Student: Which surface of the target does this nanobody cover?

Tutor: It covers a patch of strands and the neighbouring acidic loop on TrmO, the tRNA (N6-threonylcarbamoyladenosine(37)-N6)-methyltransferase. Every structure and binding effect we discuss is a computed prediction, not a measurement.

Student: I have both chains, numbered sequentially rather than by an antibody scheme.

Target: MMEIKPIGYVKNDAEKDVDFDELISRVEVLPDYVDGLYRIEECDELEIIFYFHKSNSYKLRVHPHHDPTQPEVGVFSSRSPNRPNFLGLTRVKLLRRDGNVLFVKGLDAFNGTPVIDIKPVTRRDQRK

Starting nanobody: QVQLQESGGGLVQAGGSLRLSCAASGFDDSIGNAGWYRQAPGKEREFVAAIFSDGITAYADSVKGRFTISRDNAKNTVYLQMNSLKPEDTAVYYCAAVLTANGRRGLYWGQGTQVTVSS

Backbone model:
């Protein structure tokens, strides 16, 4: 049996009908994982992996953007929350770190969303 | 209806100060997280500062140490104190806040106030 545990939680005022691109959120990292934030403030952008905790079903084919006028695609060609294992991944701007708290912009997750992992944005073309 | 009204913009010499205010009205509940954004001509809107409902703040690197965001919940008003202003701070400044109106909680925007910093 594979188990995945949250490392933190999202805290913002978002319940629905929110412009996520400009939303400022806190990612509150649980005590056991705070040491993993060592020097994270040197990153400009992060990838947040989170769990769509309000989703309870999925389909392997979906309409993009929930628009039934669009042709169906496979769920893995989409960012639909209605996917196996219900994981989301979003690139965010890191604004500030204060202890166990990361302040980020652009996290498209509602308040209380479990955070599963955090990765720095990898520069594909690292200039030498 | 829900309104966010910015005020306090104007023309100021470099090195000067301005205080922007954002008064919220027409909503059913308390103000949530709020922030200031700006847009210079020909540029995309950029984040300036945020203040959370519990008073915690965050700032863009370009304004750290010069700008201070604050809030007065009794007056439903968010402020931006701008010190040591530079010509590159010239922009339209927008307030945004999470509010509840007509049973919907969402992000609302003001119409903007012009800040012009002359050299």
């Amino acid at each position: 049996m594979m188990e995945i545990k949250p490392i933190g939680y999202v805290k913002n005022d978002a319940e629905k009908d929110v412009d996520f691109d400009e939303l400022i959120s806190r990612v509150e990292v649980l005590p056991d994982y705070v040491d993993g934030l060592y020097r994270i403030e040197e990153c400009d952008e992060l990838e947040i992996i989170f769990y769509f905790h309000k989703s309870n079903s999925y389909k392997l084919r979906v309409h993009p953007h929930h628009d039934p006028t669009q042709p169906e695609v496979g769920v893995f060609s989409s960012r639909s929350p209605n996917r196996p294992n219900f994981l989301g991944l979003t690139r965010v701007k890191l604004l500030r770190r204060d202890g166990n708290v990361l302040f980020v912009k652009g996290l498209d997750a509602f308040n209380g969303t479990p955070v599963i992992d955090i990765k720095p944005v990898t520069r594909r073309d690292q200039r030498k | 209806q829900v309104q966010l009204q910015e005020s306090g913009g104007g023309l100021v010499q470099a090195g000067g100060s301005l205080r922007l205010s954002c008064a919220a009205s027409g909503f059913d509940d308390s103000i949530g997280n709020a922030g200031w954004y700006r847009q210079a001509p020909g540029k995309e809107r950029e984040f300036v500062a945020a203040i959370f409902s519990d008073g915690i703040t965050a700032y863009a690197d370009s304004v750290k140490g010069r700008f201070t965001i604050s809030r007065d919940n009794a007056k439903n008003t968010v402020y931006l104190q701008m010190n040591s202003l530079k010509p590159e701070d010239t922009a339209v400044y927008y307030c945004a806040a999470v509010l509840t109106a007509n049973g919907r909680r969402g992000l609302y925007w003001g119409q903007g106030t012009q800040v012009t910093v002359s050299s």

What holds them together?

Tutor: The binder's Phe47, Ala50 and Phe52 gather around target Ile24. Binder Asp54 and Arg104 form salt bridges with target Arg26 and Asp17, while binder Tyr37 and Trp109 meet target Glu22. Each mutant is compared with the baseline, the best design so far.

Student: Does A50F with A58W improve binding, or is it a liability?

Tutor: It's a predicted liability. These CDR2 alanines rest on target Ile24 and Phe103, and the mutant has no reliable pose. Two large rings may not fit where methyl groups sit.

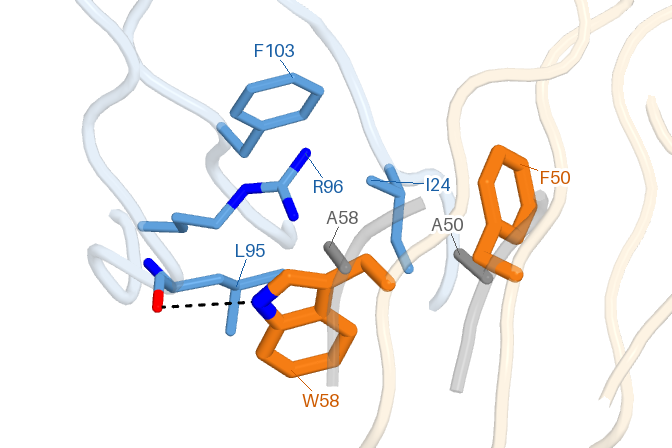
A50F and A58W near target Ile24 and Phe103, with old side chains gray, new ones orange and target residues blue. Here and below, any dashes link polar atoms that lie close in one sampled model; some don't hold up in repeat predictions, and the text doesn't count them.

Student: Is the V98R, R104K mutant going to bind worse?

Tutor: Yes, worse, as modelled. In the baseline's CDR3, Val98 touches target Asp13 and Arg104 pairs with Asp17. Positive charge sounds suitable for that acidic loop, but no dependable pose emerges to explain the loss.

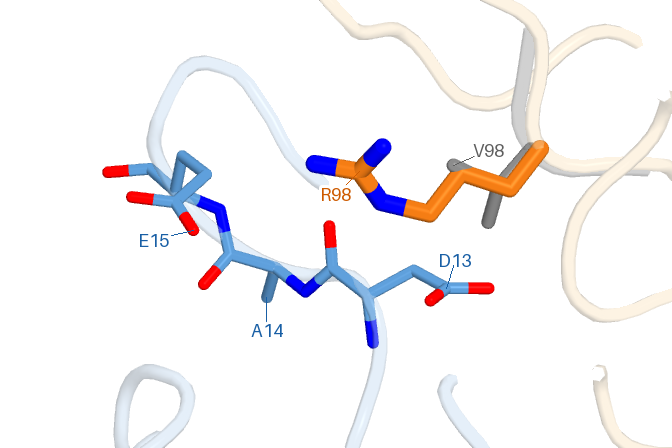
V98R laid onto the baseline pose, near target Asp13, Ala14 and Glu15.

Student: G32R with G106Q: good idea or bad idea for binding?

Tutor: Bad idea; predicted binding drops. Binder Gly32 grazes target Asp13, and Gly106 grazes Asp17 and Val18. The mutant's placement is uncertain; perhaps CDR1 or CDR3 relies on glycine's small size or flexibility.

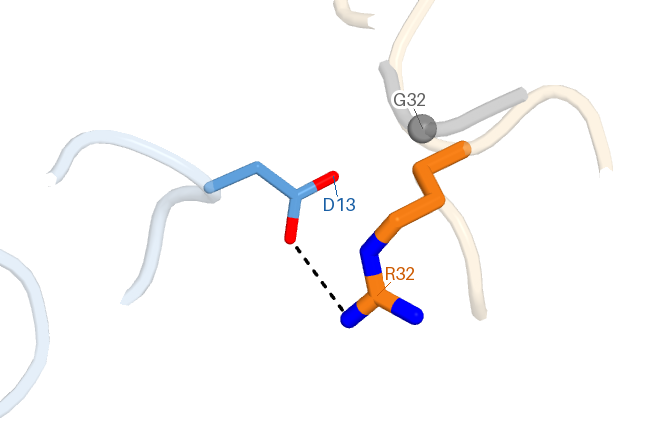
G32R beside target Asp13.

Student: Do F52L, Y59H and L107P reduce affinity?

Tutor: Yes, they reduce computed affinity, leaving no clear pose. Binder Phe52 lies across target Ile24, Ser25, Arg26 and Phe103, whereas the other two positions hardly reach the target. Losing the ring is a plausible cause, though proline could also distort CDR3.

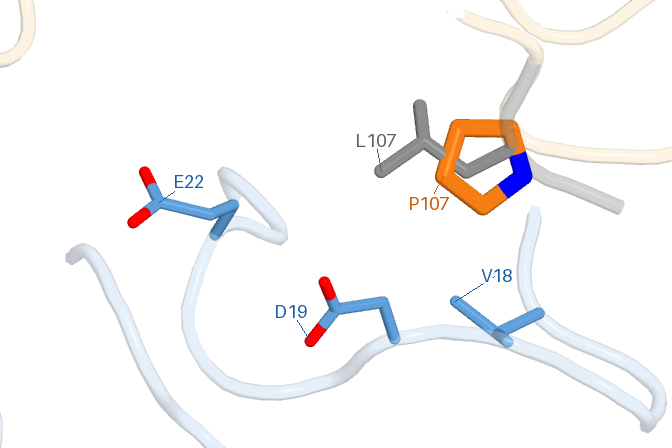
L107P overlaid on the baseline pose, near target Val18, Asp19 and Glu22.

Student: Would you expect N33H with A58G to destabilise the complex?

Tutor: No, it is likely stabilised, and this becomes the baseline. In CDR1, His33 keeps the backbone hydrogen bond to target Asp13, and its larger side chain also reaches Leu23 and Ile24. Binder Gly58 only skims target Phe103. Elsewhere some packing shifts, and binder Asp61 gains a salt bridge with target Arg96. Neither replacement can take sole credit.

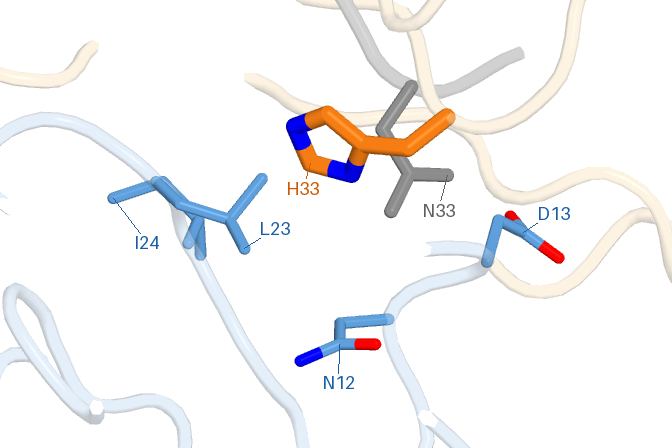
N33H among target Asn12, Asp13, Leu23 and Ile24.

Student: Is F52I with D54Q an improvement or a liability?

Tutor: A large predicted liability, with no trustworthy pose. CDR2 gives up both the ring lying against target Arg26 and the charge pairing with it. Either loss could matter.

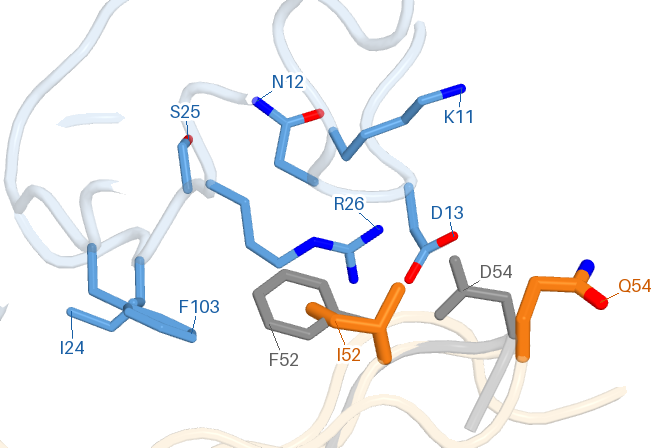
F52I and D54Q on the baseline pose, near target Ile24, Arg26 and Phe103.

Student: Will V98R with R105H bind worse?

Tutor: Yes, far worse, by prediction. Both original CDR3 residues only brush the loop around target Asp13, and the mutant cannot be placed reliably, so contacts explain little. Arginine at binder position 98 again accompanies a loss, though never alone.

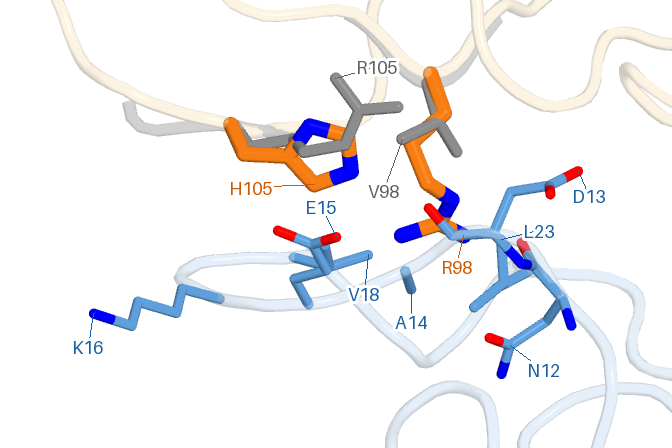
V98R and R105H on the baseline pose, near target Asp13, Lys16 and Val18.

Student: H33Q plus I56Y: good idea or bad?

Tutor: Good idea; modelled affinity rises, and both carry forward. Binder Gln33 trades histidine's packing on target Ile24 for added hydrogen bonds to the backbone of Asp13 and Ile24, which suits an amide that can both donate and accept. Binder Tyr56 keeps isoleucine's contact with target Arg26 and extends to Phe103.

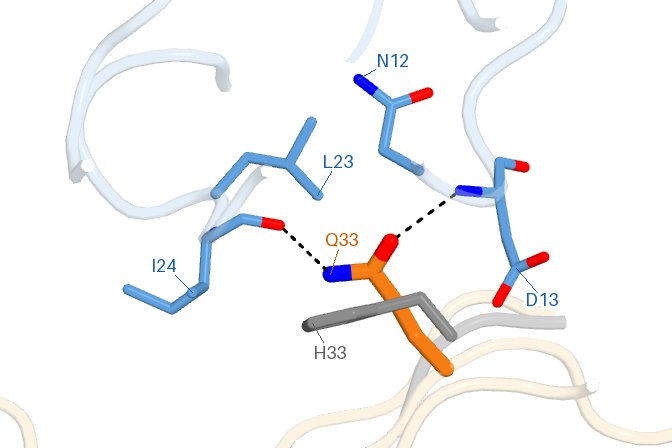
H33Q beside target Asp13, Leu23 and Ile24.

Student: Do A50P, S53A and D54P lower affinity?

Tutor: Yes, predicted affinity falls sharply, and the pose is unresolved. Binder Ala50 has no steady contact in this baseline, but Ser53 hydrogen-bonds to target Asp13, and Asp54 pairs with Arg26. The hydroxyl and the charge disappear, and the prolines may strain CDR2.

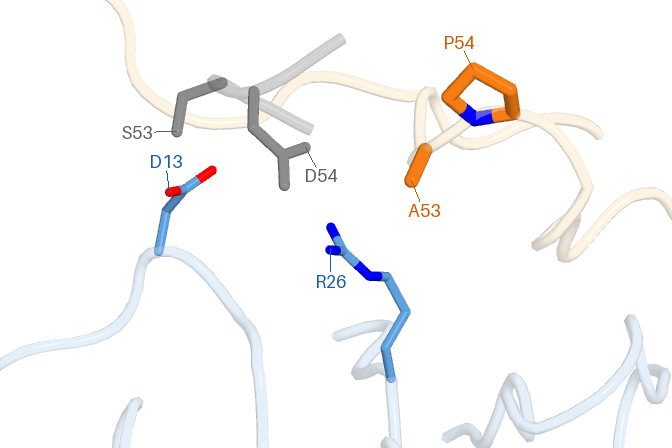
S53A and D54P on the baseline pose, with target Asp13 and Arg26.

Student: Should D54T, Y56R and G103Q destabilise the complex?

Tutor: Yes, it is likely much less stable, with no convincing pose. Binder Gly103 has no lasting contact, but the other replacements remove an acid and add a positive charge beside target Arg26, possibly turning attraction into repulsion.

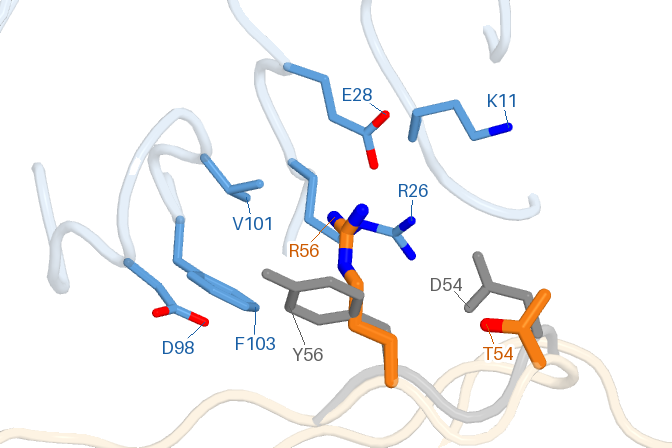
Y56R and D54T on the baseline pose, near target Arg26, Asp98 and Phe103.

Student: Does F52L with L107I help binding, or hurt it?

Tutor: It hurts predicted binding greatly. Binder Leu52 retains target Arg26 and Phe103 but loses Asn12, Ile24 and Ser25, and binder Gln33 and Ser53 lose some hydrogen bonding to target Asp13. Binder Ile107 still touches target Glu22, so the missing ring seems the likelier cause.

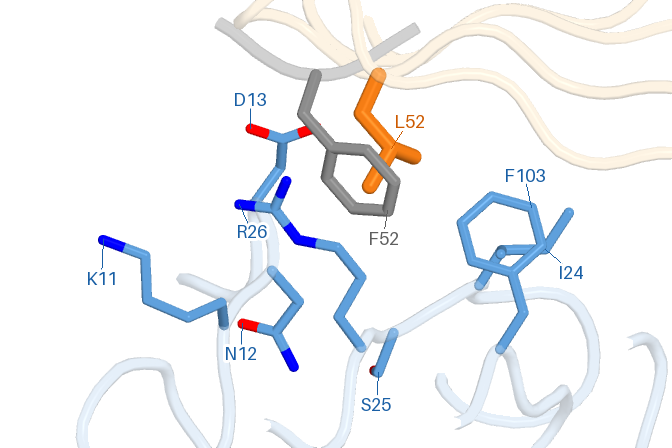
F52L facing target Asn12, Ile24, Ser25, Arg26 and Phe103.

Student: Is the G103D, R105F, G106S mutant going to bind worse?

Tutor: No, it is predicted to bind better, and becomes the baseline. Binder Arg105 bonds to the backbone of target Asp13 and touches Glu15; Phe105 instead lies against Ala14, Lys16 and Val18, whose nonpolar carbons may suit a ring. Binder Asp103 has no steady partner and Ser106 only grazes target Val18, like the glycines before them, though either could shape CDR3.

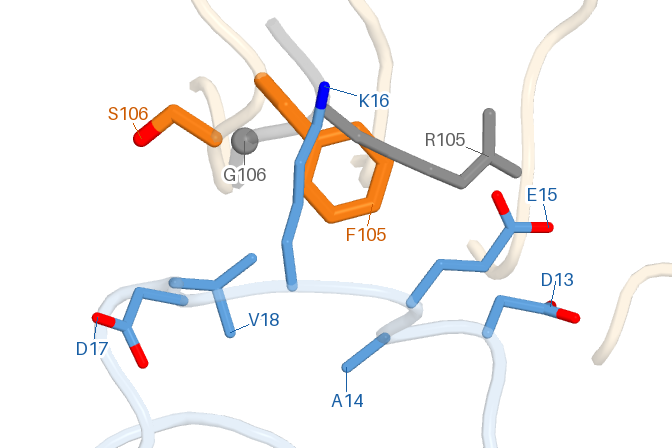
R105F and G106S along target Ala14, Lys16 and Val18.

Student: What about Q33N with F105R: good idea or bad?

Tutor: Bad idea; computed binding drops steeply. The shorter binder Asn33 loses glutamine's bond to the backbone of target Asp13 and its contact with Leu23. Binder Arg105 bonds to that backbone but gives up the ring's packing.

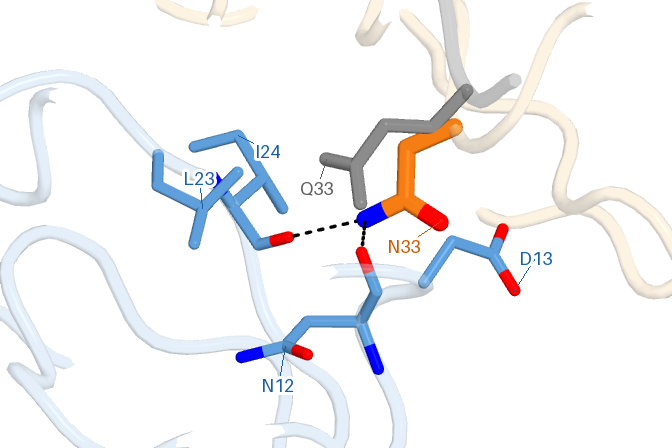
Q33N beside target Asp13, Leu23 and Ile24.

Student: Do V98F, S106M and L107F reduce affinity?

Tutor: Yes, greatly, in the prediction. Binder Phe98 reaches target Val18, Glu22 and Leu23, Phe107 stays on Glu22, and Met106 finds no steady partner. But binder Gln33 and Tyr37 lose their bonds to the backbone of target Asp13 and Glu22. Added bulk may be displacing well-placed polar groups.

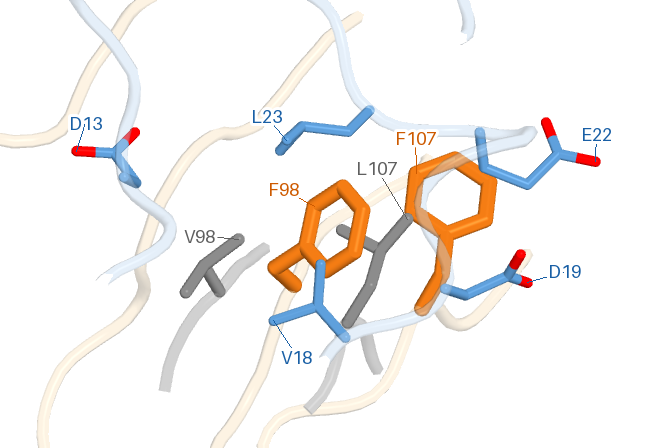
V98F and L107F near target Val18, Glu22 and Leu23.

Student: Would you expect D54S with Y59A to destabilise the complex?

Tutor: Yes, I expect a large loss of stability, and no pose is dependable. Binder Tyr59 only skims target Arg96, while serine cannot replace the salt bridge from binder Asp54 to target Arg26. That charge is the stronger suspect.

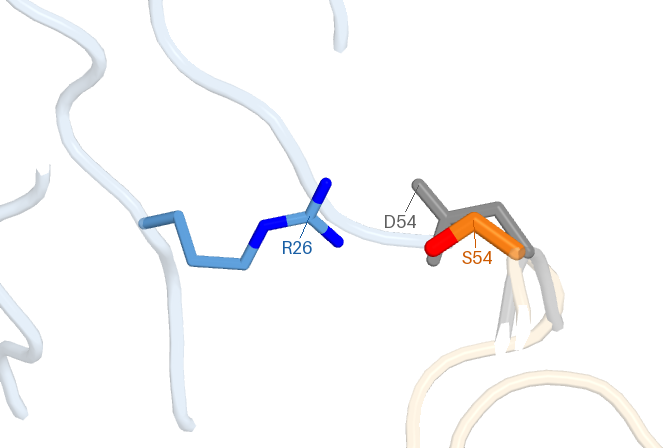
D54S on the baseline pose, opposite target Arg26.

Student: Does Y56I with F105R improve binding, or is it a liability?

Tutor: It's a modelled liability. In this baseline, binder Tyr56 touches target Arg26, Val101 and Phe103 and hydrogen-bonds to target Asp98; isoleucine, lacking ring and hydroxyl, keeps only Arg26. Binder Arg105 holds target Lys16 but loses Ala14 and Val18.

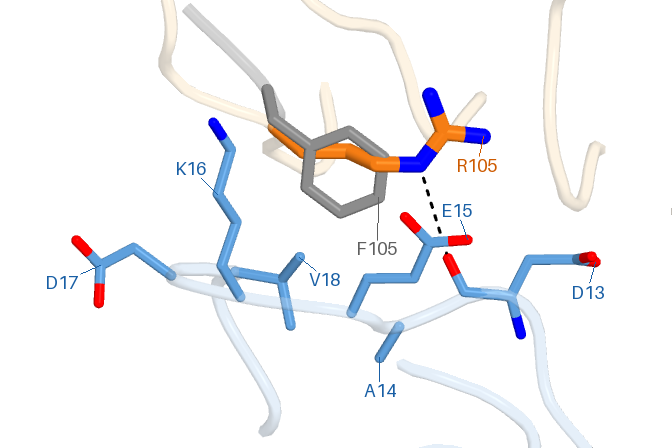
F105R along target Ala14, Lys16 and Val18.

Student: Will F52M with F105W bind worse?

Tutor: Yes, far worse, as computed. Binder Met52 retains only target Phe103, and Trp105 merely brushes the loop. Being hydrophobic at the first position, or aromatic at the second, seems insufficient without a matching shape.

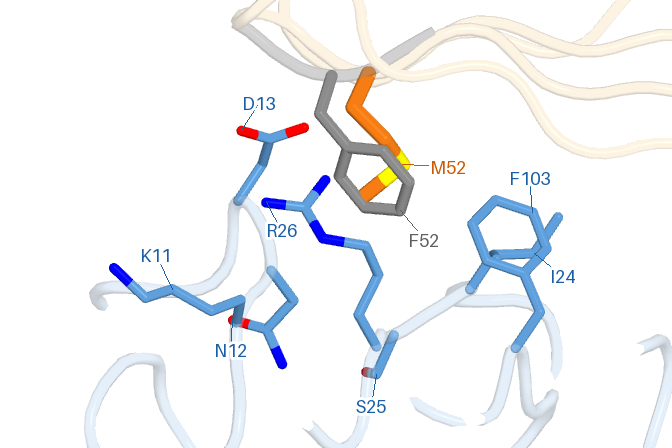
F52M facing target Ile24, Arg26 and Phe103.

Student: F52L, S53R and Y59E: good idea or bad?

Tutor: Bad idea; predicted binding falls a long way. Binder Arg53 swaps serine's hydrogen bonds to target Asp13 for a salt bridge, but Leu52 keeps only target Arg26, and binder Glu59 stays peripheral. The new charge pair apparently cannot offset the losses.

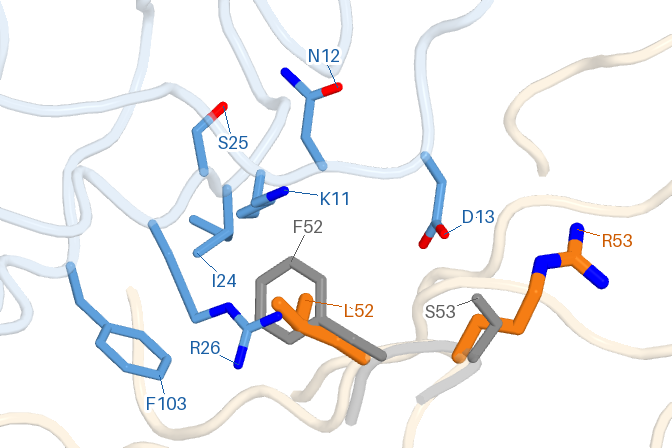
F52L and S53R near target Asp13, Ile24 and Arg26.

Student: Which design comes out best?

Tutor: The one carrying N33Q, I56Y, A58G, G103D, R105F and G106S. It is predicted to bind far better than the start, with moderate confidence in its interface.

Final nanobody: QVQLQESGGGLVQAGGSLRLSCAASGFDDSIGQAGWYRQAPGKEREFVAAIFSDGYTGYADSVKGRFTISRDNAKNTVYLQMNSLKPEDTAVYYCAAVLTANDRFSLYWGQGTQVTVSS

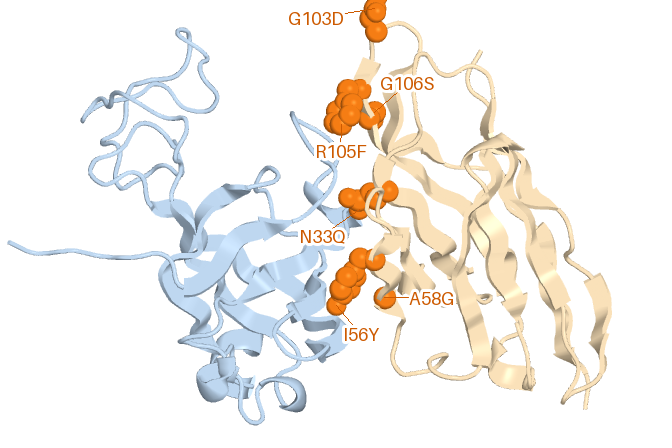
The final complex, with the target pale blue, the binder pale orange and side chains that differ from the start as orange spheres.

Student: So what does this target want from a binder?

Tutor: The predictions favor aromatic rings on its strands: binder Phe52 across target Ile24, Arg26 and Phe103, with binder Tyr56 alongside and Asp54 supplying the opposite charge to that arginine. Around target Asp13, they favor hydrogen bonds from binder Gln33 and Ser53, with binder Phe105 covering the loop's nonpolar parts.

They disfavor nonaromatic side chains at binder position 52, losing the acid at 54, bulk at 98, and prolines in the binding loops. Because the replacements come in groups, each of these preferences is an inference.